Scientist: The target is a cytosolic fatty-acid binding proteins domain-containing protein from Trichinellida, or possibly one domain of it.

Target sequence: MSAKFVGRYKLTSSENFEAFMKELVSIGVNFMLRKLAHAAIVTVEIIEEEDGYWTLKNDSPFRHLQVRFRLGEPVEETTPDGRRVMTTFTMDGDKLIQYQKATKSNEKDTIITRELRDDKLITTCRCEDVSCVRVLHRID

Starting minibinder: NERRRYEKALRFLEEQAEKTEKTIEELEKEEDDAEAAFDLRQYKNYYRVLKELIEEVKRQLKEMQ

Structure prediction before any mutation:
Amino acid sequence: MSAKFVGRYKLTSSENFEAFMKELVSIGVNFMLRKLAHAAIVTVEIIEEEDGYWTLKNDSPFRHLQVRFRLGEPVEETTPDGRRVMTTFTMDGDKLIQYQKATKSNEKDTIITRELRDDKLITTCRCEDVSCVRVLHRID
Amino acid sequence: NERRRYEKALRFLEEQAEKTEKTIEELEKEEDDAEAAFDLRQYKNYYRVLKELIEEVKRQLKEMQ
């Protein structure tokens, strides 16, 4: 995993995020949560740790989450939308791929792909055939 | 039971709105700062959405009476 990812990023745009959020819900979730999540101020921080570990922090006004991981090793995490998933991070070329496997039968798997372009962390989230793109700009 | 879920949601939304309002007030003290102006627009939009959701939840609770 490239040290280029290390840093803090602030969400500046989202495309198709509400449709993606709607697809995540298999049992009629609360449009309120989708609206709130779409409007939230989001900061992501990626930290290189020791022994091949990394930490990814996802912070918003109402949720402060982090996951400590090593590439290829499954770890349990809570997603920003509240799902408990088994997540595995891998590298595919210069892309960091996060596979999130659902732990409940009424929830769906998701894939998050992160790619650096200059000072932008381009984040693509996919659930089945619905995807969104979230662009974050490096701060600091 | 559903009423309790909406009441819990209302409390959460109102707490978020209060916190966001205070953040907006702090940012407004830095009117000449371009970074504060950018953040202010984002927090004001978040606050607007919070207010809309609070009104919708209150309407739902009223219909349950």
């Amino acid at each position: 995993m490239s040290a280029k990812f290390v840093g803090r990023y602030k969400l500046t745009s989202s495309e198709n995020f509400e449709a993606f959020m709607k697809e995540l819900v298999s049992i009629g979730v609360n449009f309120m949560l989708r609206k709130l999540a779409h409007a939230a101020i989001v900061t992501v921080e990626i930290i290189e740790e020791e022994d091949g570990y990394w930490t990814l922090k996802n912070d918003s006004p109402f949720r402060h989450l982090q996951v400590r991981f090593r590439l290829g090793e499954p770890v349990e995490e809570t997603t920003p939308d509240g799902r408990r998933v088994m997540t595995t991070f891998t590298m595919d070329g210069d892309k960091l791929i996060q596979y999130q496997k659902a732990t409940k039968s009424n929830e769906k798997d998701t894939i998050i792909t992160r790619e650096l372009r200059d000072d932008k962390l381009i984040t693509t989230c996919r659930c089945e055939d619905v995807s969104c793109v979230r662009v974050l700009h490096r701060i600091d | 039971n559903e009423r309790r879920r909406y009441e819990k949601a209302l409390r959460f939304l109102e707490e978020q709105a209060e916190k966001t309002e205070k953040t907006i007030e702090e940012l407004e003290k830095e009117e000449d700062d371009a970074e504060a102006a950018f953040d202010l627009r984002q927090y004001k939009n978040y606050y607007r959405v919070l207010k809309e959701l609070i009104e919708e939840v209150k309407r739902q609770l009223k219909e349950m009476q």

Colleague: All the structures and binding outcomes here come from computation, not measurement.

Scientist: The first step puts tryptophan in place of the binder's Tyr43, which rests against target Ile41. Does the variant gain or lose predicted affinity?

Colleague: It gains, and becomes the current lead. Trp43 keeps Ile41 and reaches target Pro61, probably because its larger ring spans both nonpolar side chains. Binder Tyr6 and Val57 also pick up target Met32.

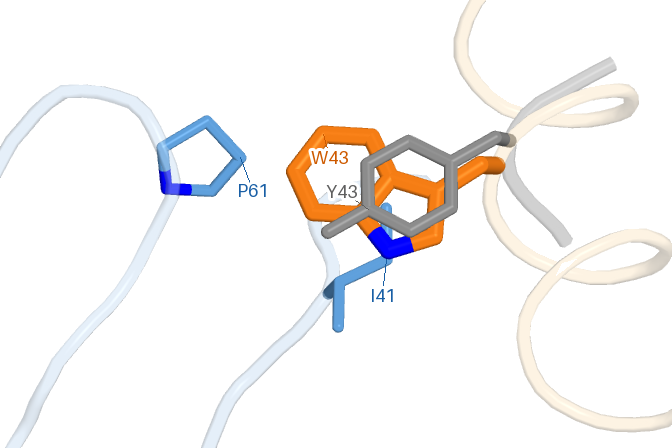
Tryptophan in place of Tyr43 near Ile41 and Pro61, with the old side chain gray, the new one orange and target residues blue. Here and below, any dashes link polar atoms that lie close in one sampled model; some don't hold up in repeat predictions, and the text doesn't count them.

Scientist: Binder Val49 lies against target Ala39. Does glutamine in its place make the modelled association less stable?

Colleague: Yes, much less, and no reliable binding arrangement emerges. A long polar side chain may be a poor partner for alanine's methyl group.

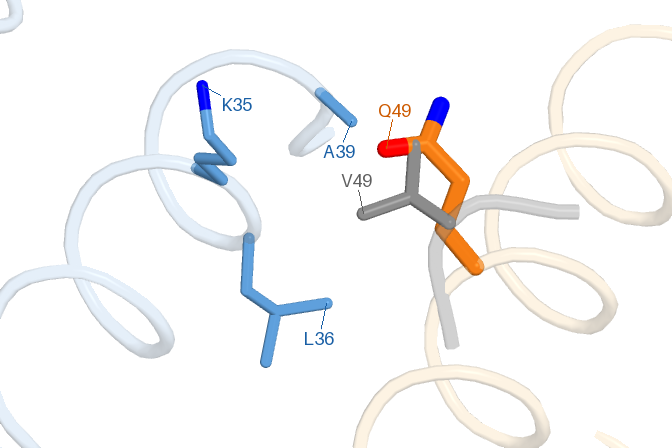
Glutamine in place of Val49, with target Lys35, Leu36 and Ala39.

Scientist: Binder Glu56 only grazes target Met32. Would you anticipate weaker binding with asparagine there?

Colleague: Yes, far weaker binding is predicted, with the binder's placement uncertain. So faint a contact doesn't explain that, though asparagine's poor fit to helices could contribute.

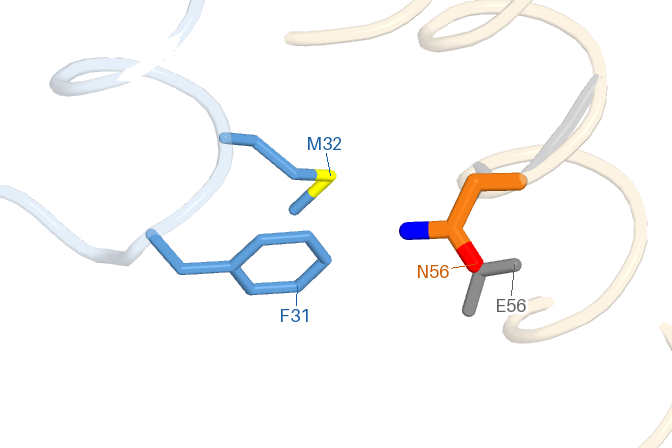
Asparagine in place of Glu56, overlaid on the earlier pose, with target Phe31 and Met32.

Scientist: How does phenylalanine in place of binder Leu50, which touches target Leu36, alter recognition?

Colleague: Predicted recognition worsens sharply, leaving no trustworthy pose. The side chain is still hydrophobic, so I suspect the rigid ring lacks room.

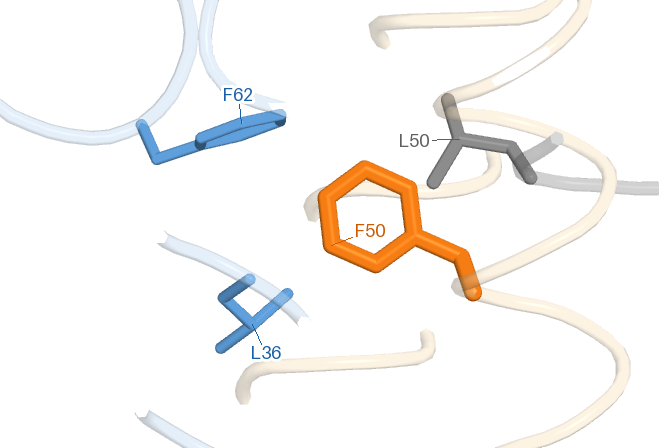
Phenylalanine in place of Leu50, with target Leu36 and Phe62.

Scientist: Next come isoleucine in place of binder Trp43 and threonine in place of Tyr46. Trp43 covers target Ile41 and Pro61, while Tyr46 meets both plus Leu36, Ala39 and Ala40. Does the pair do anything to binding?

Colleague: Yes, it greatly weakens predicted binding, and the complex is poorly defined. Losing both rings probably strips away much nonpolar contact, but this step can't apportion the blame.

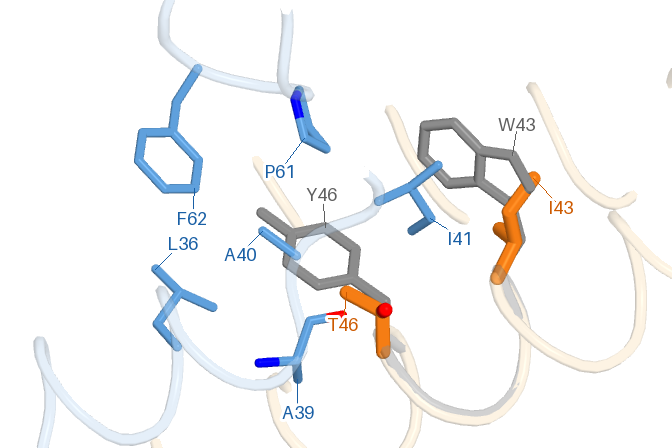
Isoleucine in place of Trp43 and threonine in place of Tyr46, overlaid on the earlier pose, with target Leu36, Ala39, Ala40, Ile41, Pro61 and Phe62.

Scientist: Back to binder Leu50, against target Leu36. Tell me whether tryptophan there gains or loses affinity.

Colleague: It loses heavily in the prediction, with no convincing placement. Like phenylalanine, it may be too bulky to let the helix settle against the target.

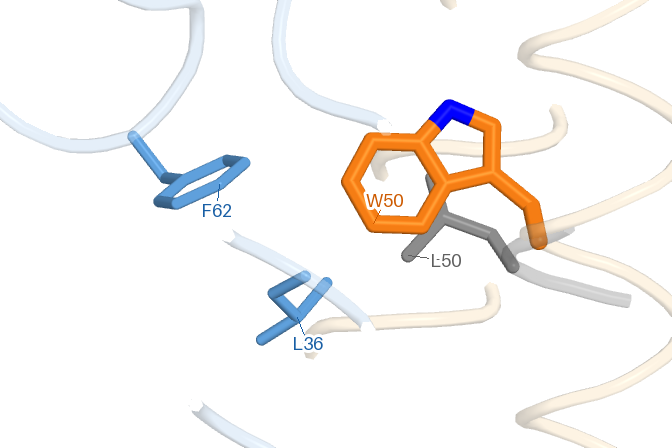
Tryptophan in place of Leu50, with target Leu36 and Phe62.

Scientist: Binder Asn45 just brushes target Ala39. Does leucine in its place destabilize the association?

Colleague: Yes, the modelled association is far less stable, and its geometry is doubtful. The old contact offers no clear reason.

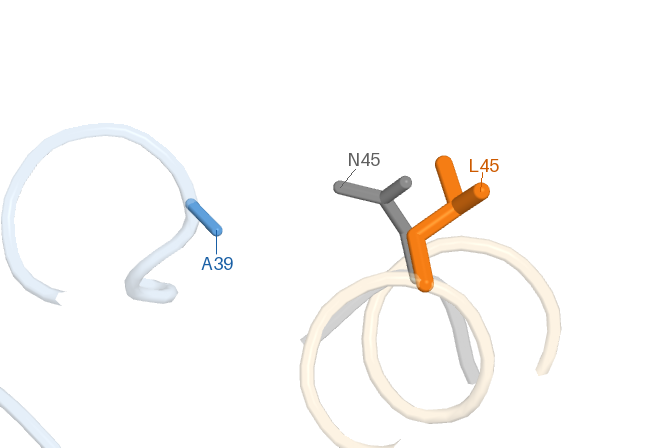
Leucine in place of Asn45, with target Ala39.

Scientist: Binder Tyr46 nestles among target Leu36, Ala39, Ala40, Ile41 and Pro61. Should we expect tryptophan there to bind less well than the current lead?

Colleague: Yes, much weaker binding is expected, with no dependable pose. With so many neighbours, this site probably needs a particular shape, and being aromatic isn't enough.

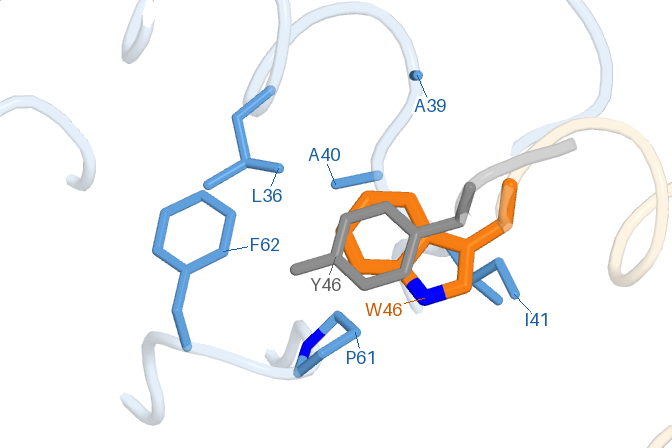
Tryptophan in place of Tyr46, with target Leu36, Ala39, Ala40, Ile41, Pro61 and Phe62.

Scientist: On the first helix, binder Phe12 contacts target Leu36 and Phe62. What does tyrosine in its place do to recognition?

Colleague: Modelled recognition becomes far worse, and the binder has no secure position. The added hydroxyl may crowd this oily patch, or be buried without a hydrogen-bond partner.

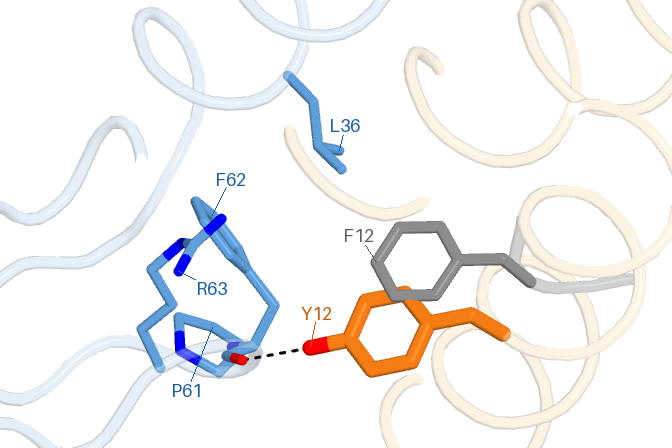
Tyrosine in place of Phe12, with target Leu36, Pro61, Phe62 and Arg63.

Scientist: Binder Phe38 skims target Lys10 and Thr12. Does leucine there affect binding at all?

Colleague: Not really; it's predicted to be about neutral. Leu38 makes no lasting contact with the target, suggesting the ring contributes little here. The current lead keeps Phe38.

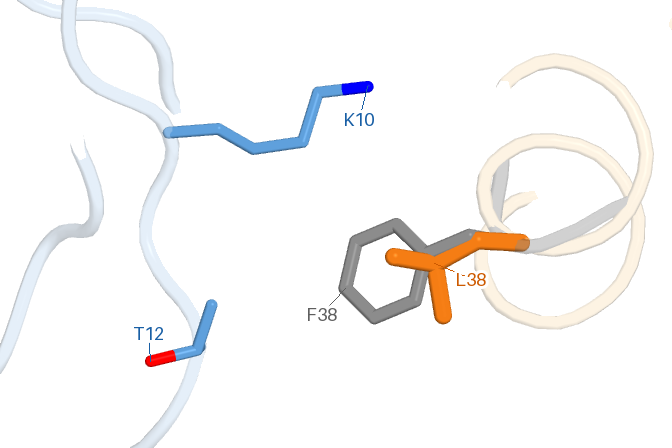
Leucine in place of Phe38, with target Lys10 and Thr12.

Scientist: Binder Val57 sits against target Met32. Is affinity gained or lost with alanine in its place?

Colleague: Predicted affinity rises, making this the current lead. Ala57 still touches Met32, and binder Leu53 gains contact with target Lys35. Alanine is smaller and favors helices more than valine, so it may let this end seat better.

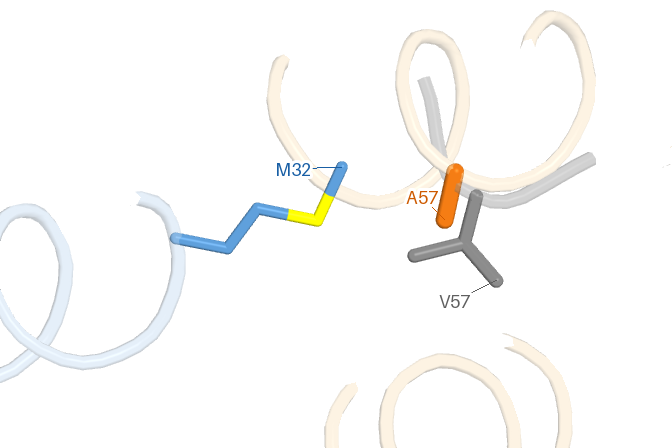
Alanine in place of Val57, with target Met32.

Scientist: Does leucine in place of binder Trp43, which spans target Ile41 and Pro61, make the association less stable?

Colleague: Yes, far less in the prediction, and no credible pose remains. With Tyr46 intact, this isolates position 43. Tyrosine serves and tryptophan does better, so a broad ring seems to matter more than hydrophobicity alone.

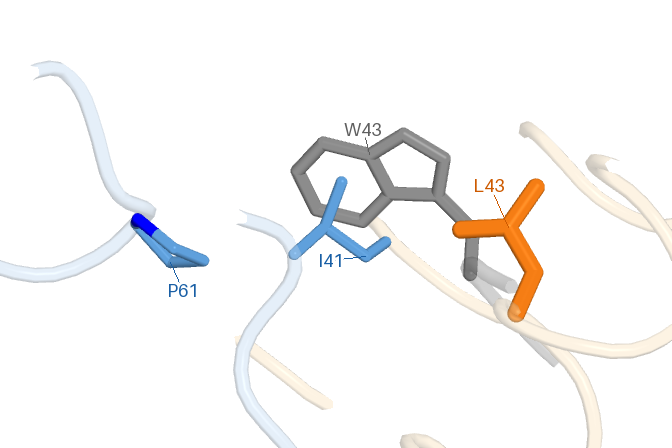
Leucine in place of Trp43, with target Ile41 and Pro61.

Scientist: Binder Ala9 hardly reaches target Val29. Would you anticipate poorer binding with leucine there?

Colleague: No, better binding is predicted, and this becomes the current lead. Leu9 lies against target Met32 and Leu33, probably filling nonpolar space that alanine leaves empty.

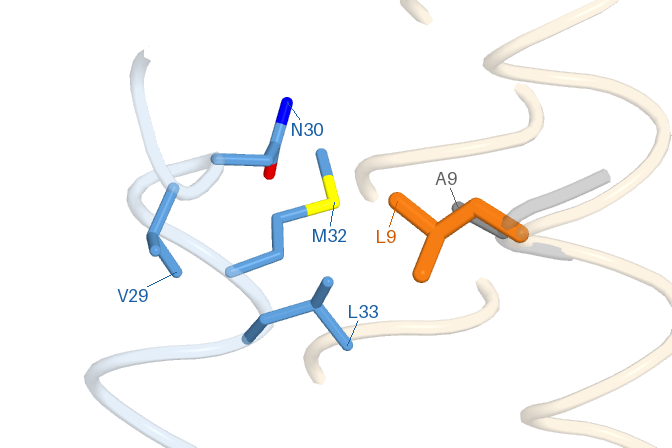
Leucine in place of Ala9, with target Val29, Asn30, Met32 and Leu33.

Scientist: Binder Arg5 has no persistent contact with the target. How does alanine in its place change recognition?

Colleague: Predicted recognition is essentially unchanged. Ala5 doesn't engage the target either, so the charge seems dispensable, but the current lead keeps Arg5.

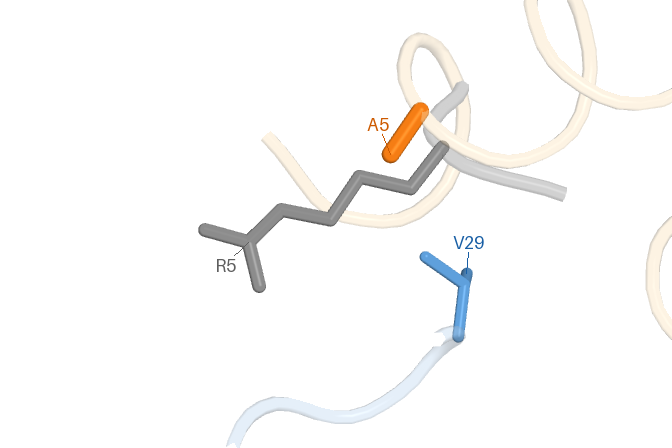
Alanine in place of Arg5, with target Val29.

Scientist: Now isoleucine in place of binder Gln16, which grazes target Pro61 and Phe62, together with leucine in place of Tyr46, which contacts target Leu36, Ala39, Ala40, Ile41 and Pro61. Any effect on binding?

Colleague: Yes, predicted binding weakens greatly. Ile16 meets Phe62, but Leu46 holds only Ala39 and Ile41, and binder Phe12 loses Leu36. Losing tyrosine's fit is a plausible cause, in line with the other variants at 46, though neither substitution is isolated.

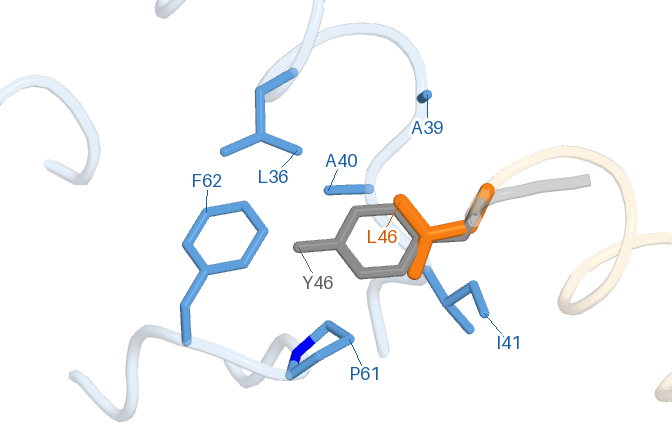
Leucine in place of Tyr46, with target Leu36, Ala39, Ala40, Ile41, Pro61 and Phe62.

Scientist: Binder Glu18 makes no regular target contact. Does alanine there gain or lose affinity?

Colleague: Neither; computed affinity is about the same. Ala18 also stays clear of the target, which probably explains it, although binder Phe38 now rests on target Lys10. The current lead retains Glu18.

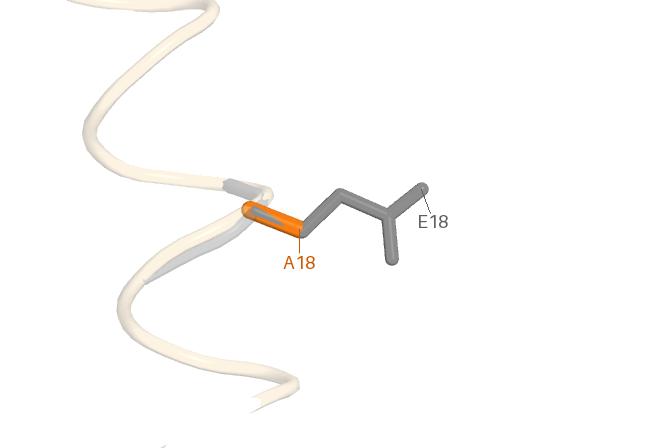
Alanine in place of Glu18, with no target residue near enough to draw.

Scientist: Binder Leu9 contacts target Met32 and Leu33. Does lysine in its place make the association less stable?

Colleague: Yes, the predicted loss is large. Lys9 merely brushes target Asn30 and Met32, and loses Leu33. Its charged tip probably prefers water to this patch, where leucine outdoes both lysine and alanine.

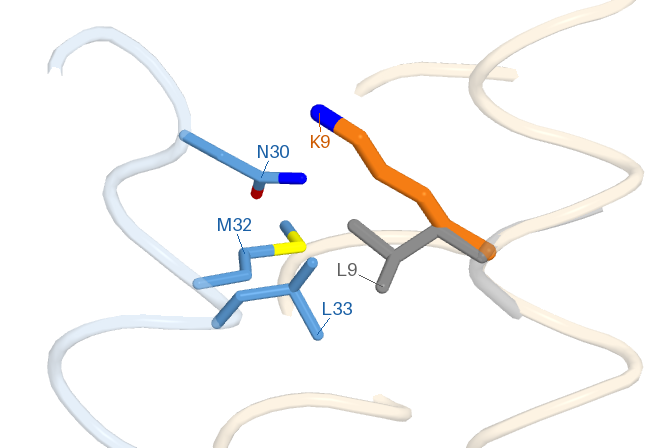
Lysine in place of Leu9, with target Asn30, Met32 and Leu33.

Scientist: Take serine in place of binder Thr20, which has no stable target contact, along with alanine in place of Leu50, which touches target Leu36. Would you expect weaker binding than the current lead's?

Colleague: No, better binding is expected, and both are carried forward. Ser20 stays off the target, and Ala50 only grazes Leu36. Yet binder Gln16 now meets Leu36, Lys19 hydrogen-bonds to the backbone of target Pro61, and Glu35 forms a salt bridge with target Lys10. Less bulk at 50 may let the binder settle closer, which fits the results with rings there, but the credit can't be separated from Ser20.

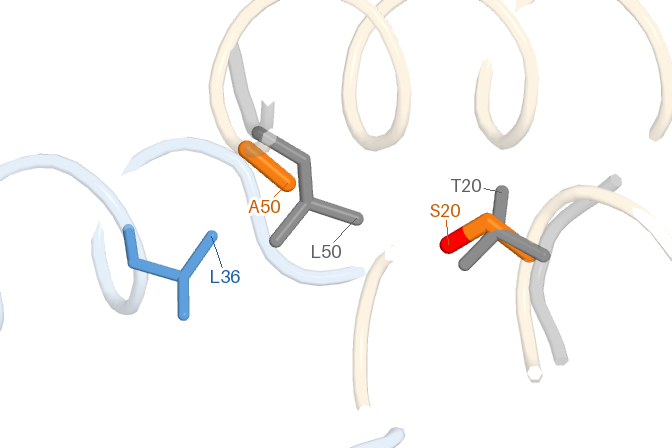
Alanine in place of Leu50 and serine in place of Thr20, with target Leu36.

Scientist: Which design comes out best overall?

Colleague: That one, combining Leu9, Ser20, Trp43, Ala50 and Ala57. It is predicted to bind far better than the starting design, with a confidently modelled interface.

Its sequence is: NERRRYEKLLRFLEEQAEKSEKTIEELEKEEDDAEAAFDLRQWKNYYRVAKELIEEAKRQLKEMQ

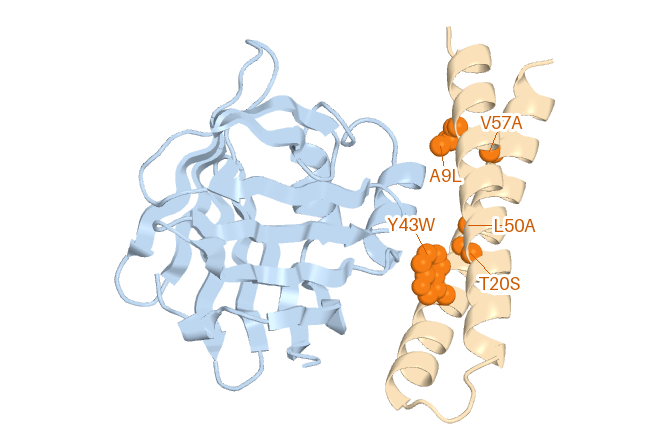
The whole final complex, with the target pale blue, the binder pale orange and side chains that differ from the start as orange spheres.

Scientist: So what does this target want from a binder?

Colleague: The predictions favor closely fitted nonpolar cover for the target's helical Met32, Leu33, Leu36 and Ala39, and its loop residues Ala40, Ile41, Pro61 and Phe62. On the binder, Tyr46 is central, reaching from Leu36 to Phe62, beside a broad ring at 43, preferably tryptophan. Leucine at 9 and phenylalanine at 12 cover the stretch formed by Met32, Leu33 and Phe62, while Val49 and Leu53 flank Leu36. Small side chains are favored at 57 and, less certainly, at 50.

Polar contacts complete the modelled interface, though none is tested alone. Binder Glu35 pairs with target Arg8 and Lys10, and binder Asp39 with Lys10. Binder Lys19 and Gln42 hydrogen-bond to the backbones of target Pro61 and Leu11, respectively.

Scientist: And what should a binder avoid?

Colleague: The predictions disfavor rings at binder position 50, leucine at 43, replacing Tyr46, and polar additions such as Lys9, Tyr12 or Gln49. Positions 5, 18 and 38 tolerate the substitutions tried, but a faint contact doesn't guarantee freedom: leucine at 45 and asparagine at 56 both carry large predicted costs.